The target is ribosomal protein S8 from Basidiomycota.

Target sequence: MPLHADLCTILQNASRARLRSIPIASTKDNLSILSILLQHGFIHNVVRGTQTGPSPILYTSASPAARRLWVDLKFRPDDRPVLEKMNVVSKPSRKLTMDKDELLRFATGRRAKFVKPLDMGEIGIVDCGKNGWWEVRDAIRRGYGGEVVARVS

Starting minibinder sequence: GEEEFSEEESEELFSKAMARAVARMPKAFASPELRSMSDSERQKFFKRMFASAYKEVQKEFLAEANQ

Structure prediction before any mutation:
Amino acid sequence: MPLHADLCTILQNASRARLRSIPIASTKDNLSILSILLQHGFIHNVVRGTQTGPSPILYTSASPAARRLWVDLKFRPDDRPVLEKMNVVSKPSRKLTMDKDELLRFATGRRAKFVKPLDMGEIGIVDCGKNGWWEVRDAIRRGYGGEVVARVS
Amino acid sequence: GEEEFSEEESEELFSKAMARAVARMPKAFASPELRSMSDSERQKFFKRMFASAYKEVQKEFLAEANQ
């Protein structure tokens, strides 16, 4: 199973459990996903650290296996999580890629590749290969296609 | 002895244990007692769940390696 499937499970369930801060394995893919979530307001903050807590200084000296990304989860004033759902779209058993035109349909209320279109306020995360990881609309703007990794609402 | 996992295996072990632990939190959170916990108490409860899940996943990894 890919590590980002675990990330989807971790973020969704930790938010439901009202955990304010959680550690994530420090991988390039996880950082790319968390950066998009931060940019779109689904999480409050990301801080580099180790298993003992957030500490950018200790992160630098830690072995790669000991490095963590500490995520501050975001909640509304009524204590409902901002990140309510996060689901894997492309799976190893059924890899799902979309070109720019398919992404446009996906983002604008049309089905693409038999996947339910993004809802209002929902974002999609696309692995565009050598072009990096982008939210669906950002990928469209840049003319990129790629693997639709996850959807977040 | 000391169990040595590759960097990739260590990241997978940690992520799987985290996923398992947080998945168990919503079930426990249905309890009114857990819903009234302070953030600090909730984090301590989670640490115990993670420790348990970590041991489970570690045993599974070691069992798989011995096949």

All structures and outcomes described here are computed predictions, plausible but not verified by measurement.

## E7W

Is the E7W variant predicted to retain, exceed or fall short of the binding of the starting design, our first baseline? It falls short. In the binder's first helix, E7 rests against target P64. Tryptophan instead meets target P23 and Q51 and makes a backbone hydrogen bond with R68. The new contacts apparently do not repay the cost of accommodating a bulky ring.

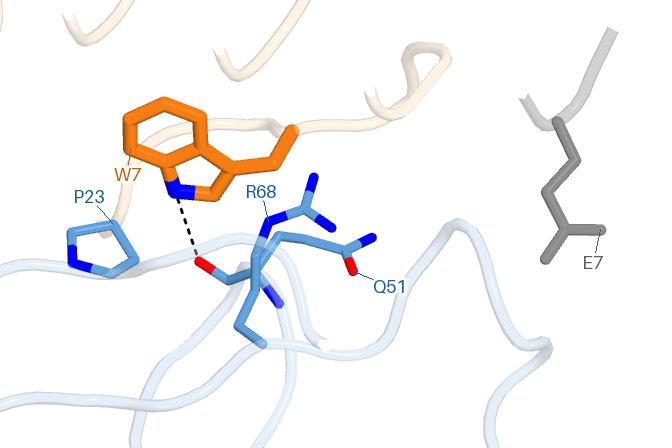
E7W near target P23, Q51 and R68, with the old side chain in gray overlaid on the new pose, the new one in orange and target residues in blue. Only one of the repeated predictions is pictured each time, with dashes for its possible hydrogen bonds; a bond that most other predictions lack is treated as absent in the text.

## F14S

Is predicted binding lost with F14S? Yes, it declines sharply. Binder F14 lies against target P23, I24, A25 and R68, and with serine the binder cannot be placed reliably. A small polar side chain probably cannot cover this largely nonpolar patch as the aromatic ring does.

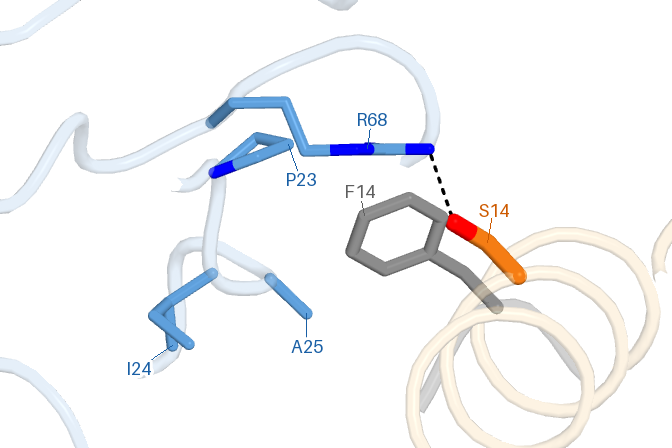
F14S with target P23, I24, A25 and R68.

## D39Y

Is D39Y expected to increase the binder's affinity for the target? No, a decrease is expected. D39, in the binder's third helix, forms a salt bridge with target R20. Tyrosine still touches R20 but lacks the negative charge, which likely explains the decline. Elsewhere, binder E7 gains target A65, while binder E11 and R42 lose target T27 and L19, respectively.

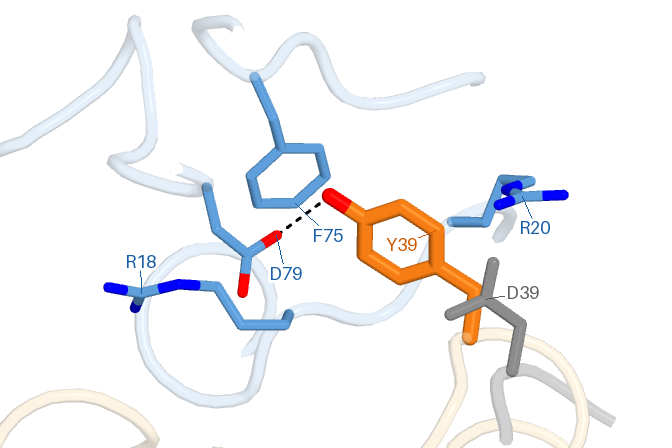
D39Y with target R18, R20, F75 and D79.

## K16G

Does K16G retain, exceed or fall short of the baseline's modelled binding? It falls short. Lysine and glycine both only graze target D6, so contacts do not explain the result. Glycine's flexibility may destabilize the binder's first helix.

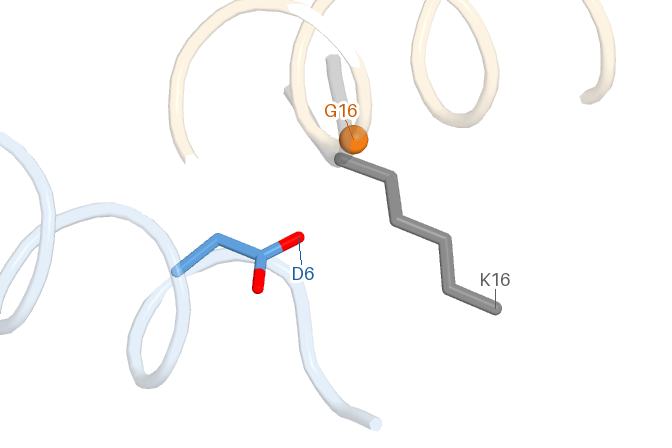
K16G beside target D6.

## R42E

Is binding predicted to weaken with R42E? Yes, by a large margin. Binder R42 leans on target R18 and L19 and hydrogen-bonds to the R18 backbone. With glutamate, no dependable bound arrangement emerges. Although a negative charge might seem suited to this arginine-rich target loop, glutamate probably lacks the necessary reach and cannot donate that hydrogen bond.

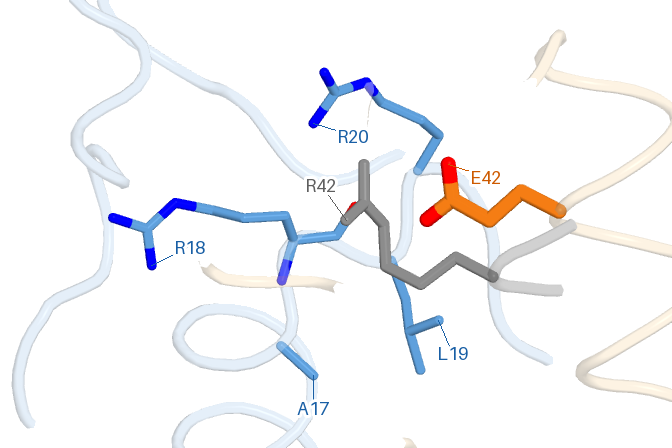
R42E with target A17, R18, L19 and R20.

## V22T

Is V22T expected to raise affinity? Yes, an increase is expected, and this variant becomes the baseline. Valine and threonine both sit against target I10, N13 and A14, so the contacts leave the gain unexplained. Threonine keeps the branched shape and adds a hydroxyl, which may better suit the polar N13.

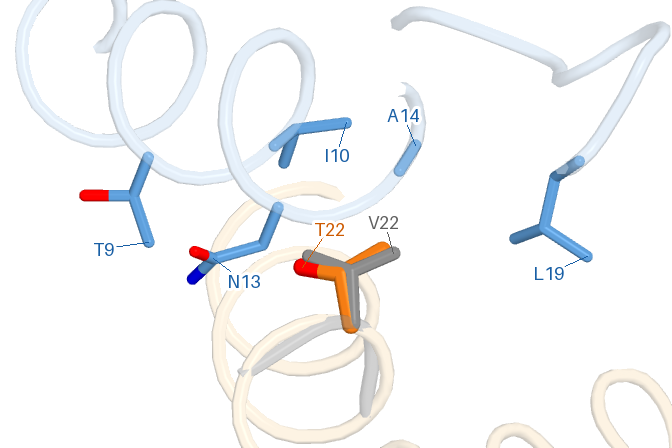
V22T with target T9, I10, N13, A14 and L19.

## E7D

Does adding E7D retain, exceed or fall short of the predicted binding of the V22T baseline? It retains it, and the replacement is not kept. Aspartate preserves the contact with target P64 and adds A65. Taken with E7W, this suggests that either acidic side chain fits here better than a large aromatic one.

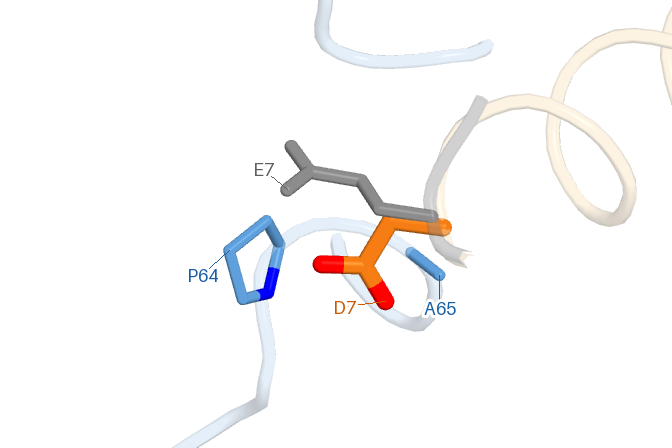
E7D beside target P64 and A65.

## A30W

Is modelled binding lost with A30W? No, it is preserved, and the baseline stands. Neither alanine nor tryptophan touches the target consistently, so the extra bulk probably stays outside the interface.

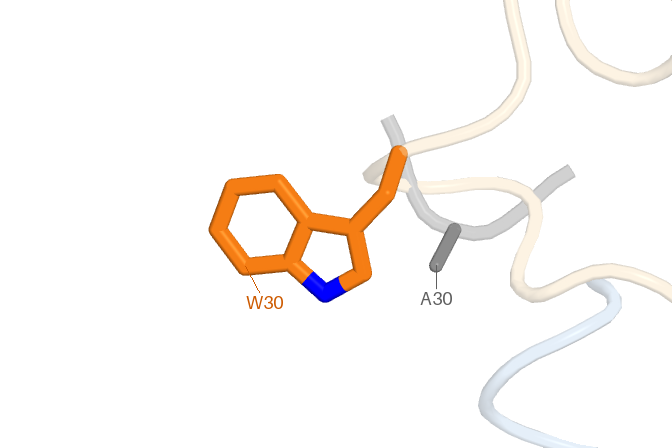
A30W, with the old binder overlaid on the new pose and no target residue near enough to show.

## E2W

Is E2W expected to strengthen binding? No, little change is expected, and E2 stays. This binder loop position makes no lasting target contact with either side chain. A large hydrophobic group seems to offer nothing without a surface to meet.

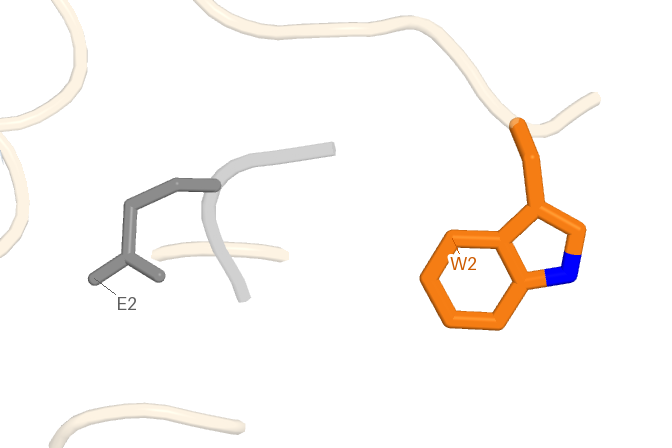
E2W, with the old binder superimposed on the new pose and no target residue within drawing range.

## S15G

Does S15G match, exceed or fall short of the baseline's computed binding? It falls short. Binder S15 sits against target D6, whereas glycine only brushes D6 and I10. Binder E11 also loses target A25. Poorer packing and a more flexible helix may both contribute.

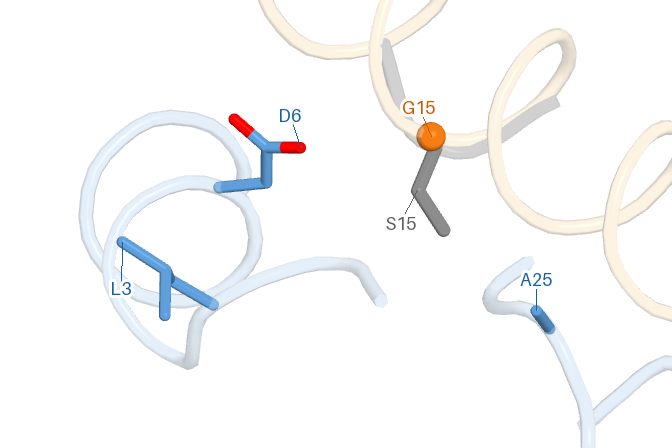
S15G with target L3, D6 and A25.

## F29L

Is binding predicted to decline with F29L? No, it holds about level, and the baseline keeps F29. Phenylalanine skims target A17 and R18, while leucine settles more firmly against A17. Either hydrophobic side chain appears adequate here.

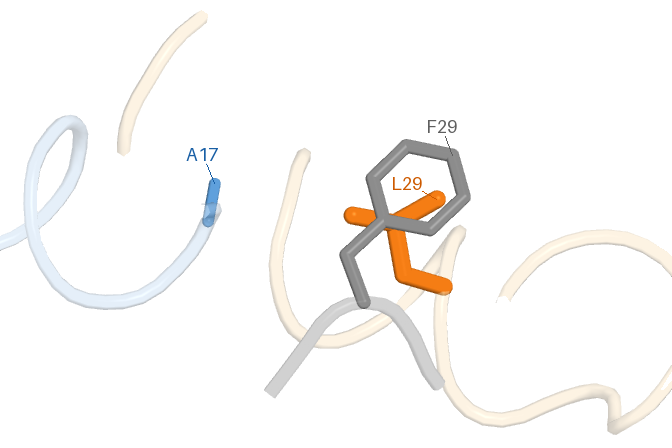
F29L beside target A17.

## A19Y

Is A19Y expected to increase affinity? No, a decrease is expected. Binder A19 fits against target D6 and T9, and tyrosine also reaches I10. Binder E7 gains target A65, but binder E11, S15 and T22 lose target A25, D6 and N13, respectively. The large ring may wedge the facing helices apart.

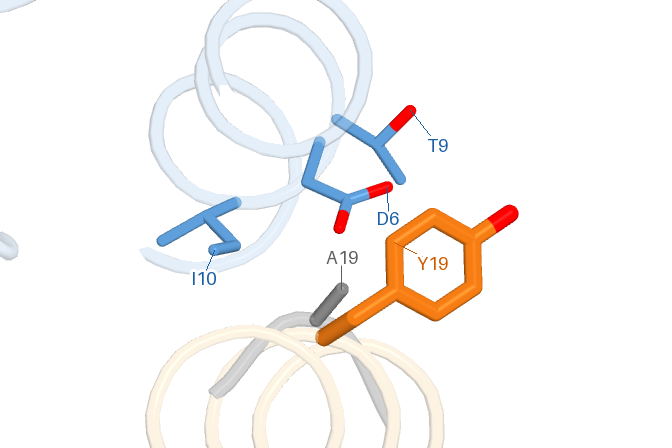
A19Y with target D6, T9 and I10.

## S15P

Is S15P predicted to retain, exceed or fall short of the baseline's binding? It falls short. Proline still contacts target D6, but binder E7 and E11 lose target P64 and A25, respectively, and binder R42 loses its hydrogen bond to the target R18 backbone. Proline and glycine both tend to disrupt helices, so the two results suggest that this position needs a regular helical backbone.

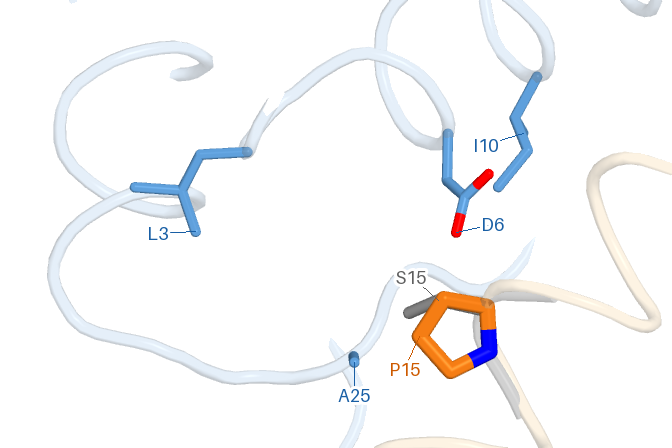
S15P with target L3, D6, I10 and A25.

## A23H

Is computed binding lost with A23H? No, it is about the same, and A23 remains. Alanine and histidine each make only glancing contact with target N13, which probably leaves room for either.

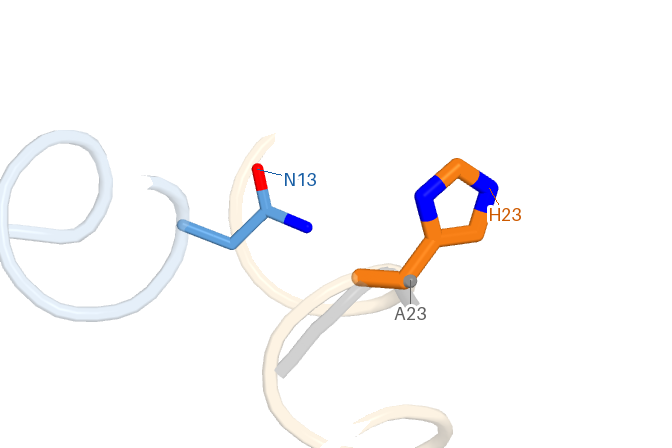
A23H beside target N13.

## P26A

Is P26A expected to improve affinity? Yes, an increase is expected, and it joins V22T in the baseline. Proline has no consistent target contact, while alanine rests on target N13. The gain comes even though binder M25 loses target A17 and binder R42 loses its hydrogen bond to the target R18 backbone. Removing proline may let the first helix lie more favorably along the target. The result also suggests that R42 offers more than its hydrogen bond.

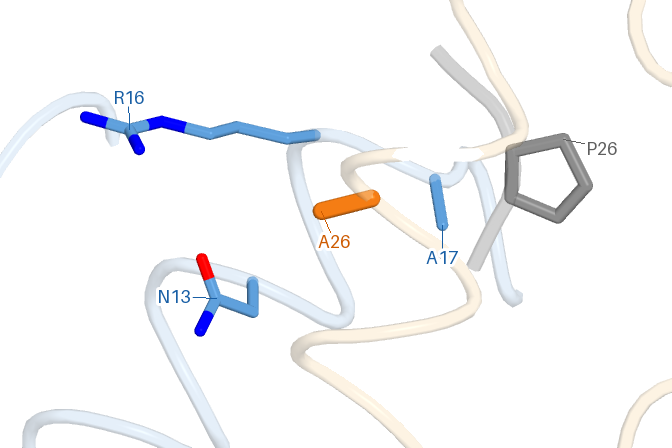
P26A near target N13, R16 and A17, with the old binder overlaid on the new pose.

## Q43N

Does Q43N retain, exceed or fall short of the modelled binding of the V22T+P26A baseline? It retains it and is not carried forward. Binder Q43 hydrogen-bonds to the backbone of target S21, while the shorter asparagine makes no persistent contact. That bond therefore seems to contribute little.

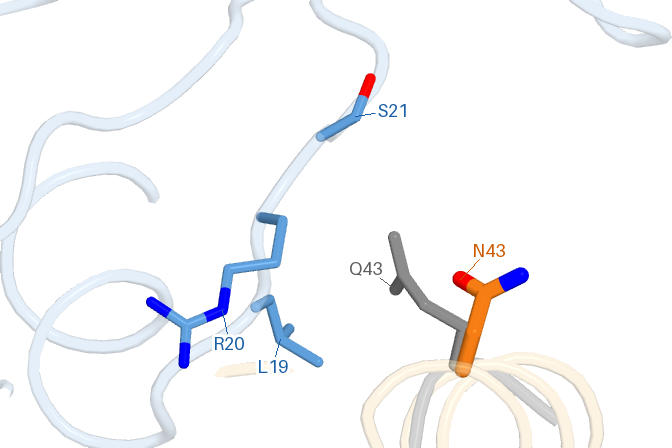
Q43N with target L19, R20 and S21.

## A19V

Is predicted binding lost with A19V? No, it is preserved, and the baseline keeps alanine. Valine holds on to target D6 and trades T9 for I10. Binder Q43 gains a hydrogen bond to the target R20 backbone, while binder T22 loses target I10 and A14. These shifts may cancel out, with valine easier to accommodate than tyrosine.

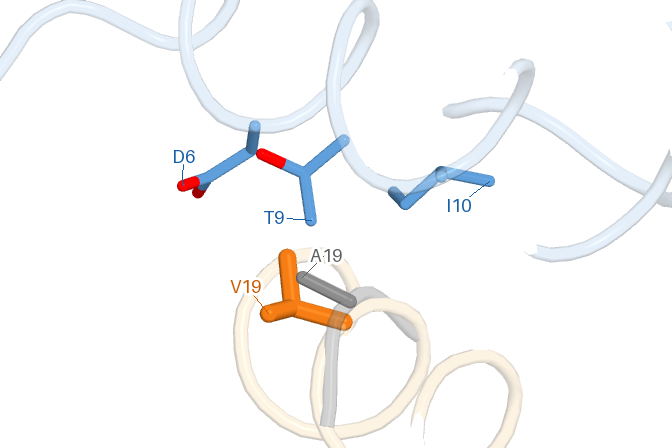
A19V with target D6, T9 and I10.

## What this target wants from a binder

The best design is V22T+P26A, which has a confidently modelled interface and is predicted to bind far better than the start.

Final sequence: GEEEFSEEESEELFSKAMARATARMAKAFASPELRSMSDSERQKFFKRMFASAYKEVQKEFLAEANQ

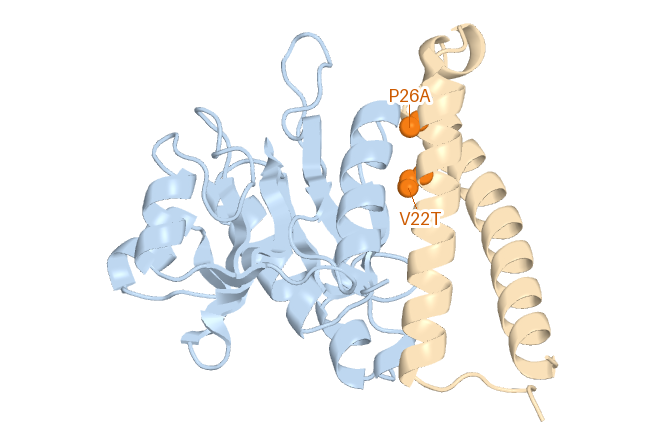
The final complex, with the target in pale blue, the binder in pale orange and the V22T+P26A side chains as orange spheres.

The predictions favor a binder that grips with its first and third helices. On the first, keep a large hydrophobic side chain at F14, against target P23, I24, A25 and R68. Binder M18 spans target I10 and P23, though no variant tests it. Along the target helix from D6 to A14, the predictions favor compact binder residues: serine at 15, alanine or valine at 19, threonine at 22 and alanine at 26. Binder position 7 accepts either acidic residue, and 29 accepts phenylalanine or leucine.

On the third helix, the predictions favor a negative charge at D39 to pair with target R20, and the long arginine at 42 against target R18 and L19. Binder F46 also covers target L19 but is untested, while the hydrogen bond from binder Q43 appears dispensable.

The replacements to avoid, as modelled, are serine at binder position 14, charge reversal at 42, bulky aromatics at 7, 19 or 39, glycine at 15 or 16, and proline at 15 or 26. Larger side chains at the peripheral positions 2, 23 and 30 bring no predicted benefit.